The target is UPF0102 protein CME58_09620, from Gammaproteobacteria.

Target sequence: MRTVGQHWERCAEAYLSRQGLQSIARNFATRHGEIDLIMLDDHHIAFVEVRYRSASRFGDARLSVTAAKQRRVRRCAQSFLQTHPAWQSYPCRFDVIAYDAHRDVHEPLWLRAAFDTTTGMS

Starting minibinder: SDNEEFDRQFESLISFMEANAGNPARLREKRDALKALLASGKAKDPDFTRTKIGALESFLADLAQ

This is the structural model for those sequences.
Amino acid sequence: MRTVGQHWERCAEAYLSRQGLQSIARNFATRHGEIDLIMLDDHHIAFVEVRYRSASRFGDARLSVTAAKQRRVRRCAQSFLQTHPAWQSYPCRFDVIAYDAHRDVHEPLWLRAAFDTTTGMS
Amino acid sequence: SDNEEFDRQFESLISFMEANAGNPARLREKRDALKALLASGKAKDPDFTRTKIGALESFLADLAQ
Repeated sequence: MRTVGQHWERCAEAYLSRQGLQSIARNFATRHGEIDLIMLDDHHIAFVEVRYRSASRFGDARLSVTAAKQRRVRRCAQSFLQTHPAWQSYPCRFDVIAYDAHRDVHEPLWLRAAFDTTTGMS
Repeated sequence: SDNEEFDRQFESLISFMEANAGNPARLREKRDALKALLASGKAKDPDFTRTKIGALESFLADLAQ
């Protein structure tokens, strides 16, 4: 049975693929956290958070990933790179895809580099 | 506020979809009711109504695979 969360993640993956990105992994998880999508954008690795709950029309604080979540995602991303040497040399970024009440499901909000790879790194 | 109300209504749609992920007939019934509302010209927020229809249609298409 496909969940609503899995559905939104597939929609986001399809959107990003139409923008020219290639899928590397879905739902990569460690004991430290999880990453919804890992995509290849030319020569960059994009670690993507998909949001569809408590989203707002105008990029408010609900599109901001909390500092605690950022730390977990960064640690999870580091683990991904440590276990996938082919990708270790790629520059990385963290993106957000958001679905809300006022956007067509096929045109989500895409925040490229929504938070820094170095901010909150610990 | 208006953003809080929209967020709550969208969350309600998500919860409805979650509760009925195993019941496509009920998802289709909701979609059709929203389409009828839109066609009648009586929708209070037609753009939001279209967004709800689109979300349901997208999920229904995914479930059919």

All structures and outcomes here are computed predictions, with nothing measured in a lab.

Does F59V disrupt the binder's association with the target? Yes, predicted association is severely disrupted, and the starting design remains the incumbent, the best so far. Phe59, in the binder's third helix, rests against the target's Val4 and His7. With valine, no reliable bound arrangement emerges, probably because the short side chain cannot fill the space the ring occupies.

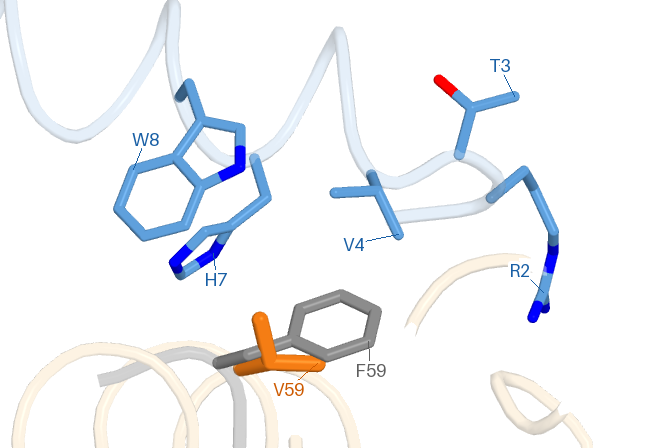
F59V near the target's Val4, His7 and Trp8, with the old side chain gray, the new one orange and target residues blue. Throughout, dashed lines are the polar contacts of just the one model drawn; the text counts only contacts that most of the models share.

Does D7M improve binding to the target? No, it makes predicted binding worse. Asp7, in the binder's first helix, only grazes the target's Ala55 and Ser56, while methionine settles against the target's Ser54. A greasy side chain may be a poor match for this polar stretch.

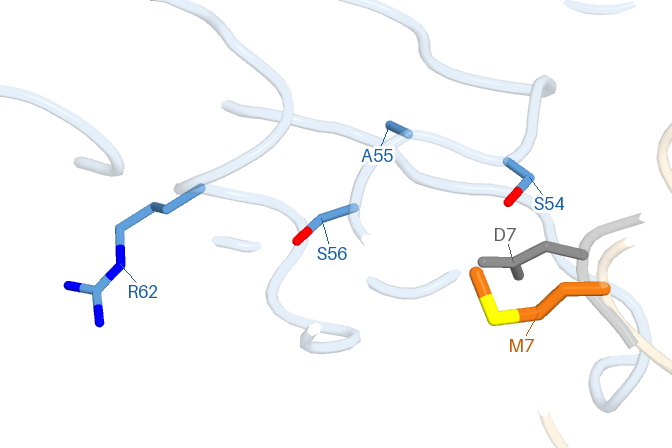
D7M beside the target's Ser54, Ala55 and Ser56.

Is the L63D design a better binder, a worse one, or equivalent? Worse, by prediction. In the third helix, leucine's glancing contact with the target's Arg2 gives way to an equally faint one between aspartate and the target's Met1. Farther off, the binder's Phe10 loses contact with the target's Trp8. The binder may shift a little, but the local contacts explain little.

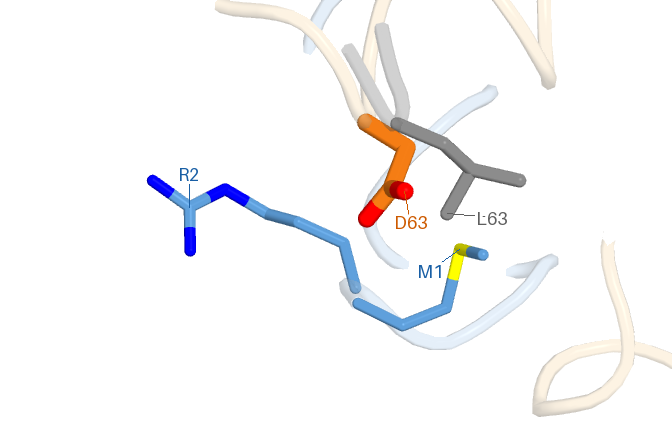
L63D beside the target's Met1 and Arg2.

Does E18I disrupt association? Yes, modelled association suffers badly. Glu18, in the binder's first helix, leans on the target's Val4 and forms a salt bridge with its Arg53. Isoleucine has no charge to offer the arginine, which may be why this design cannot be placed on the target with confidence.

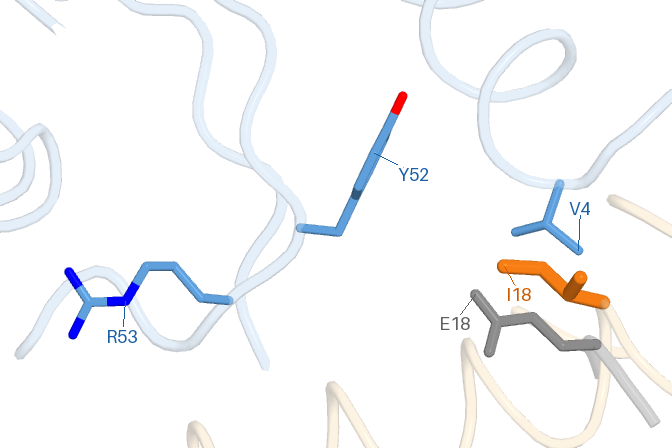
E18I with the target's Val4, Tyr52 and Arg53.

Does F10H improve binding? No, the prediction is roughly neutral, so the incumbent stays. Phe10, in the binder's first helix, nestles among the target's Trp8, Tyr99, Asp100 and Ala101. Histidine keeps only the Asp100 and Ala101 contacts, but adds a hydrogen bond to the backbone of the target's Tyr52. The new bond plausibly offsets the lost packing.

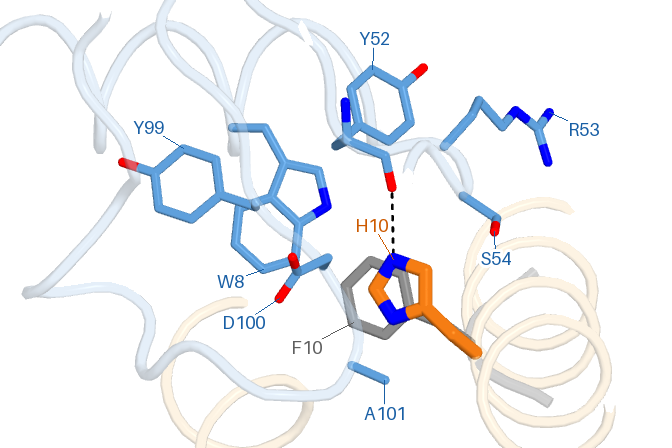
F10H among the target's Trp8, Tyr52, Tyr99, Asp100 and Ala101.

How does I14W compare: better, worse, or equivalent? It is predicted to be a far worse binder. The binder's Ile14 reaches from the first helix to the target's Trp8 and Tyr52. Tryptophan yields no convincing complex, suggesting that the space beside these aromatic rings cannot take so much bulk.

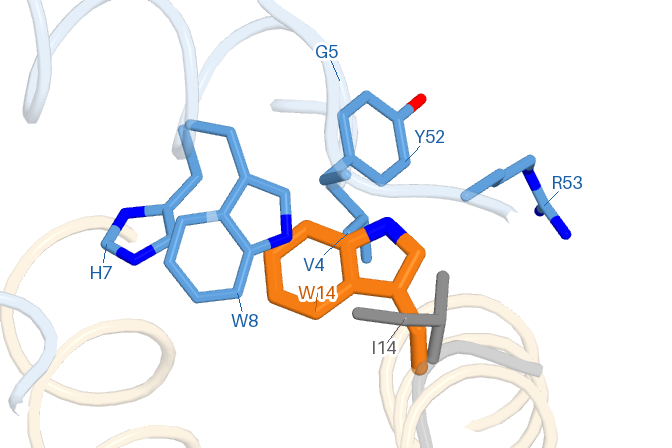
I14W laid onto the earlier design's pose, near the target's Trp8 and Tyr52.

Does D62P disrupt association? Yes, association is predicted to weaken. Asp62, late in the binder's third helix, lies against the target's Arg2 and His7, forming a salt bridge and a backbone hydrogen bond with the arginine and a hydrogen bond with the histidine. Proline keeps no lasting contact with the target. Losing that polar network is the likely cost, and proline may also distort the helix.

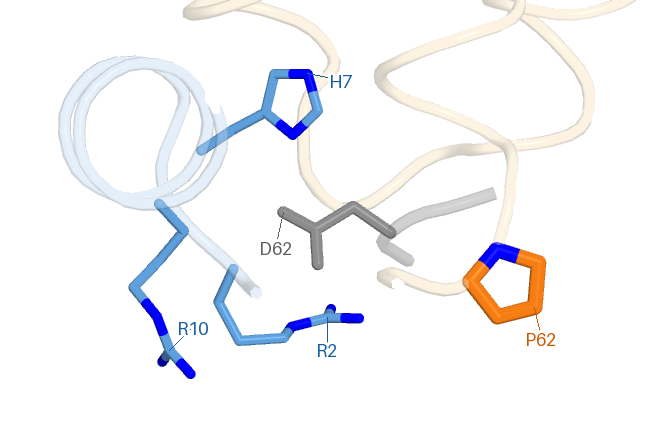
D62P with the target's Arg2, His7 and Arg10.

Does I14E improve binding? No, computed binding is far worse. Where the binder's Ile14 fits against the target's Trp8 and Tyr52, glutamate leaves the binder without a dependable placement. Burying a charge against those rings is probably costly. Together with I14W, this suggests that both size and hydrophobicity matter here.

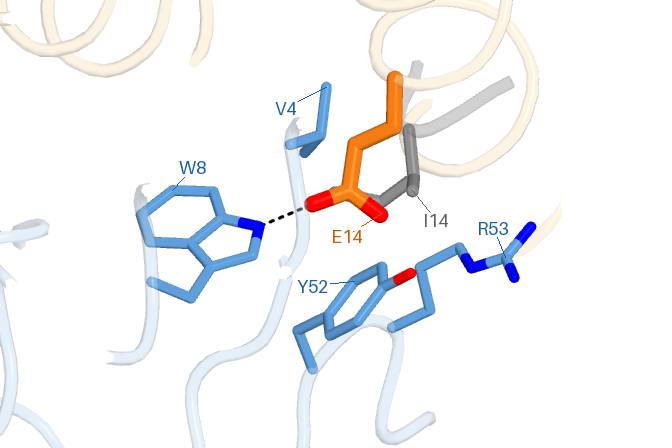
I14E with the target's Val4, Trp8, Tyr52 and Arg53.

Is G54I better, worse, or equivalent? Worse, in the prediction. Gly54, in the binder's third helix, just brushes the target's Val105, whereas isoleucine presses on the target's Asp104. A branched hydrophobic group may crowd this spot or shield the aspartate from water.

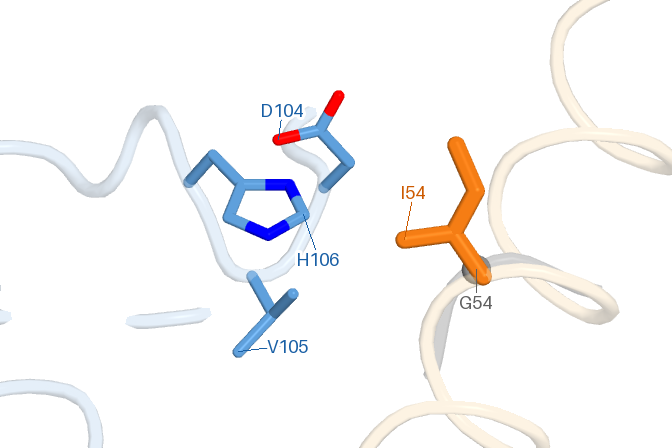
G54I near the target's Asp104, Val105 and His106.

Does F48W disrupt association? Yes, modelled association is weaker. Either ring at this third-helix position touches the target's Ala101. With tryptophan, however, the binder's Phe10 parts from the target's Trp8, and the binder's Ser58 from the target's Val105. The larger ring may nudge the binder out of its best fit.

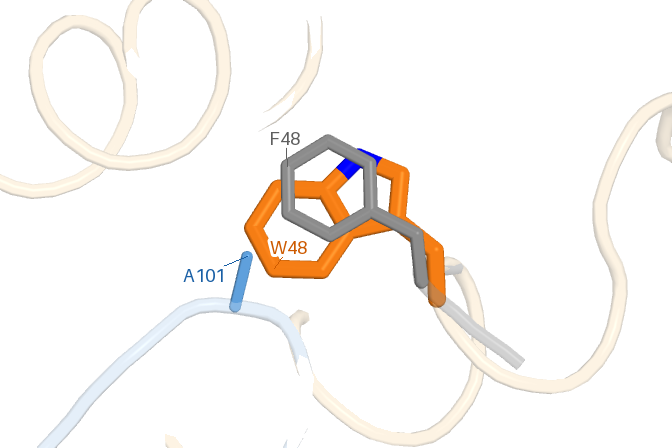
F48W beside the target's Ala101.

Does E18L improve binding? No, it makes predicted binding much worse. Leucine replaces the glutamate that touches the target's Val4 and pairs with its Arg53, and the bound position becomes uncertain. Leucine suits helices well yet fares as poorly as isoleucine, which points to the missing charge as the shared problem.

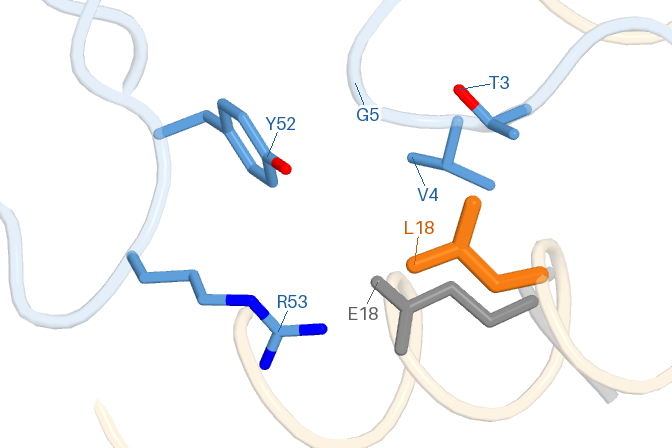
E18L laid onto the earlier design's pose, near the target's Val4, Tyr52 and Arg53.

Does F10W make a better binder, a worse one, or an equivalent one? A far better one, by prediction, and it becomes the incumbent. Tryptophan retains phenylalanine's contacts with the target's Trp8, Tyr99, Asp100 and Ala101, and adds a hydrogen bond to the target's Tyr52 backbone. Histidine makes that bond at the expense of packing, while the indole ring, with its broad face and NH donor, appears to supply both. The gain comes even though the binder's Ser58 loses touch with the target's Val105, so that loss alone is unlikely to explain the F48W result.

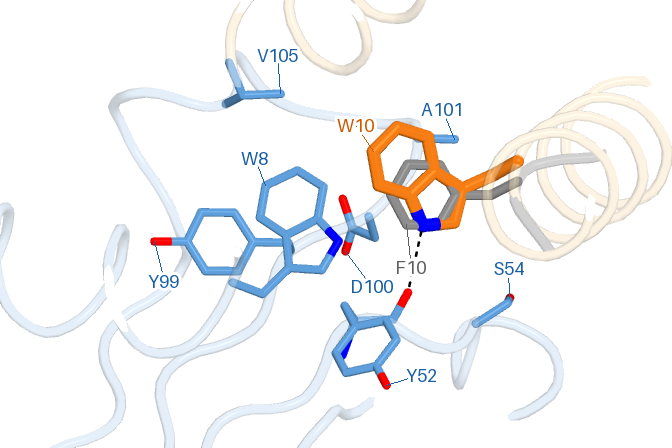
F10W among the target's Trp8, Tyr52, Tyr99, Asp100 and Ala101.

Does D62K, added to F10W, disrupt association? Yes, predicted association is severely disrupted. In the incumbent, the binder's Asp62 forms salt bridges with the target's Arg2 and Arg10 and a hydrogen bond with its His7. Lysine gives no trustworthy complex. Proline merely removes the negative charge, but lysine reverses it, and the arginines probably repel it.

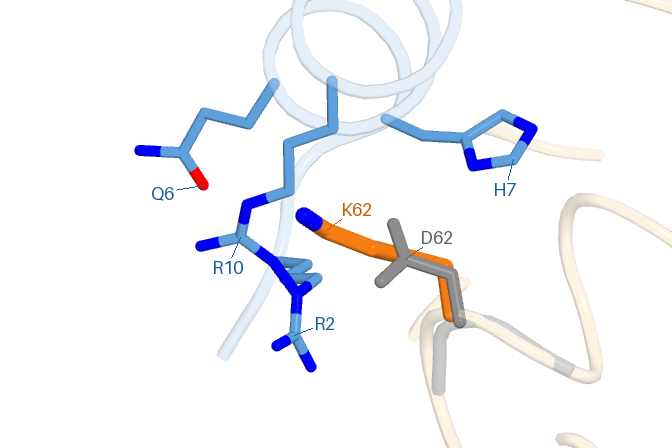
D62K laid onto the earlier design's pose, near the target's Arg2, His7 and Arg10.

Does E11D improve binding? Yes, predicted binding improves, and the mutation joins F10W in the incumbent. Glu11, in the binder's first helix, lies against the target's Arg53 and forms a salt bridge with it. Aspartate gives up the bridge but still touches Arg53, and now also meets the target's Ser54 and hydrogen bonds to its backbone. The binder's Ser15 gains a hydrogen bond to that same arginine. The shorter side chain seems to let the helix fit this target loop more closely.

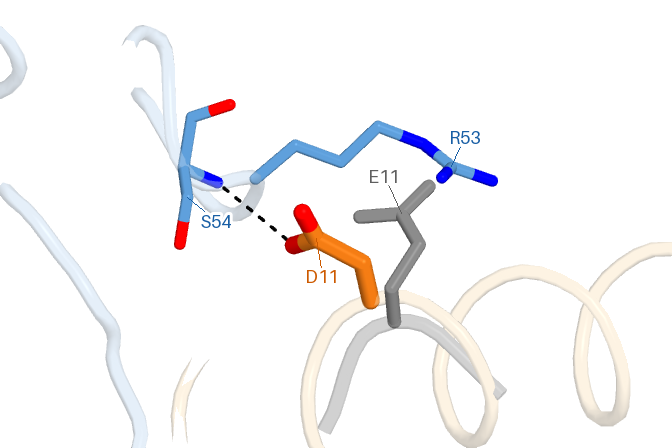
E11D beside the target's Arg53 and Ser54.

Is F59K better than this incumbent, worse, or equivalent? Far worse, as modelled. The binder's Phe59 covers the target's Val4 and His7, and with lysine no clear binding mode is found. A flexible, charged chain is presumably a poor substitute on that patch. Since valine also does badly, the ring's broad nonpolar surface looks important.

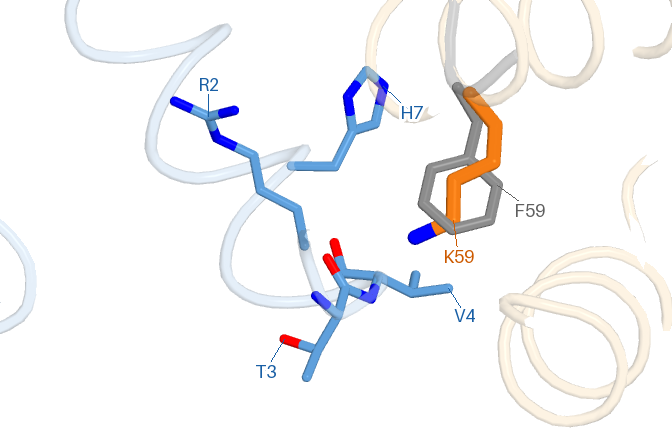
F59K laid onto the earlier design's pose, near the target's Arg2, Val4 and His7.

Does E4Q disrupt association? No, predicted association is essentially unaffected, and the incumbent is kept. Neither glutamate nor glutamine makes a persistent contact with the target from this spot early in the first helix, so the charge probably matters little.

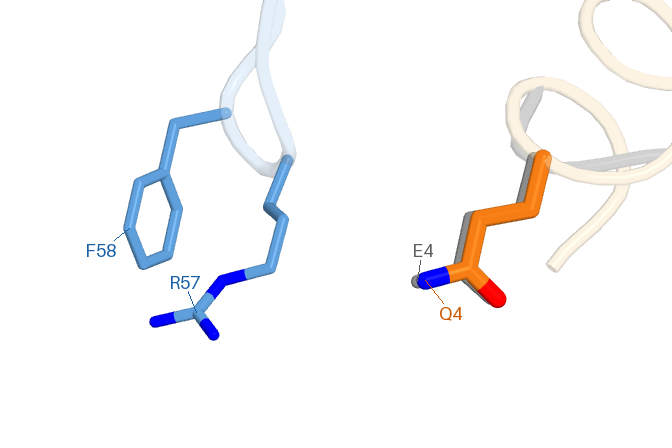
E4Q with the target's Arg57 and Phe58.

The best design overall carries F10W and E11D. It has a confidently modelled interface and is predicted to bind far better than the start.

Final sequence: SDNEEFDRQWDSLISFMEANAGNPARLREKRDALKALLASGKAKDPDFTRTKIGALESFLADLAQ

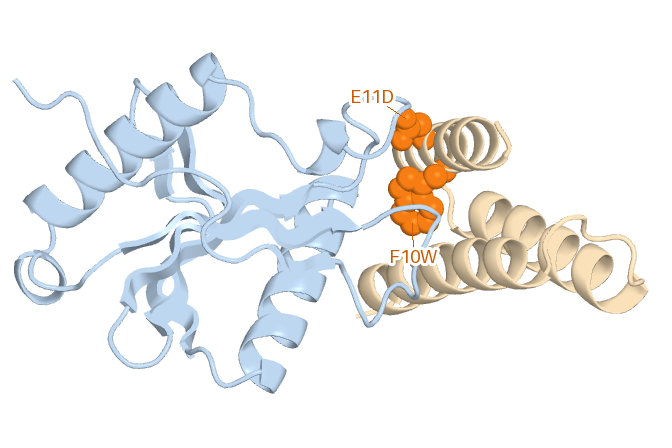
The whole final complex, with the target pale blue, the binder pale orange and the F10W and E11D side chains as orange spheres.

Against this target, the predictions favor a hydrophobic center flanked by acidic side chains, presented by the binder's first and third helices. Binder position 10 does best with a large aromatic ring that can donate a hydrogen bond: in the final model, Trp10 sits against the target's Trp8 and Tyr99 to Ala101, and bonds to the target's backbone at Tyr52 and Tyr99. Position 14 favors a medium hydrophobic residue such as isoleucine against the target's Trp8 and Tyr52, and position 59 favors phenylalanine over the target's Val4 and His7.

Around that center, the predictions favor the binder's Glu18 facing the target's Arg53, its Asp62 facing the target's Arg2, His7 and Arg10, and its short Asp11 beside the target's Ser54. They disfavor hydrophobic replacements at binder position 18, lysine or proline at 62, charge at 14 or 59, and a small side chain at 59. Extra bulk at 7, 14, 48 or 54 and aspartate at 63 also lower predicted binding in the forms tried.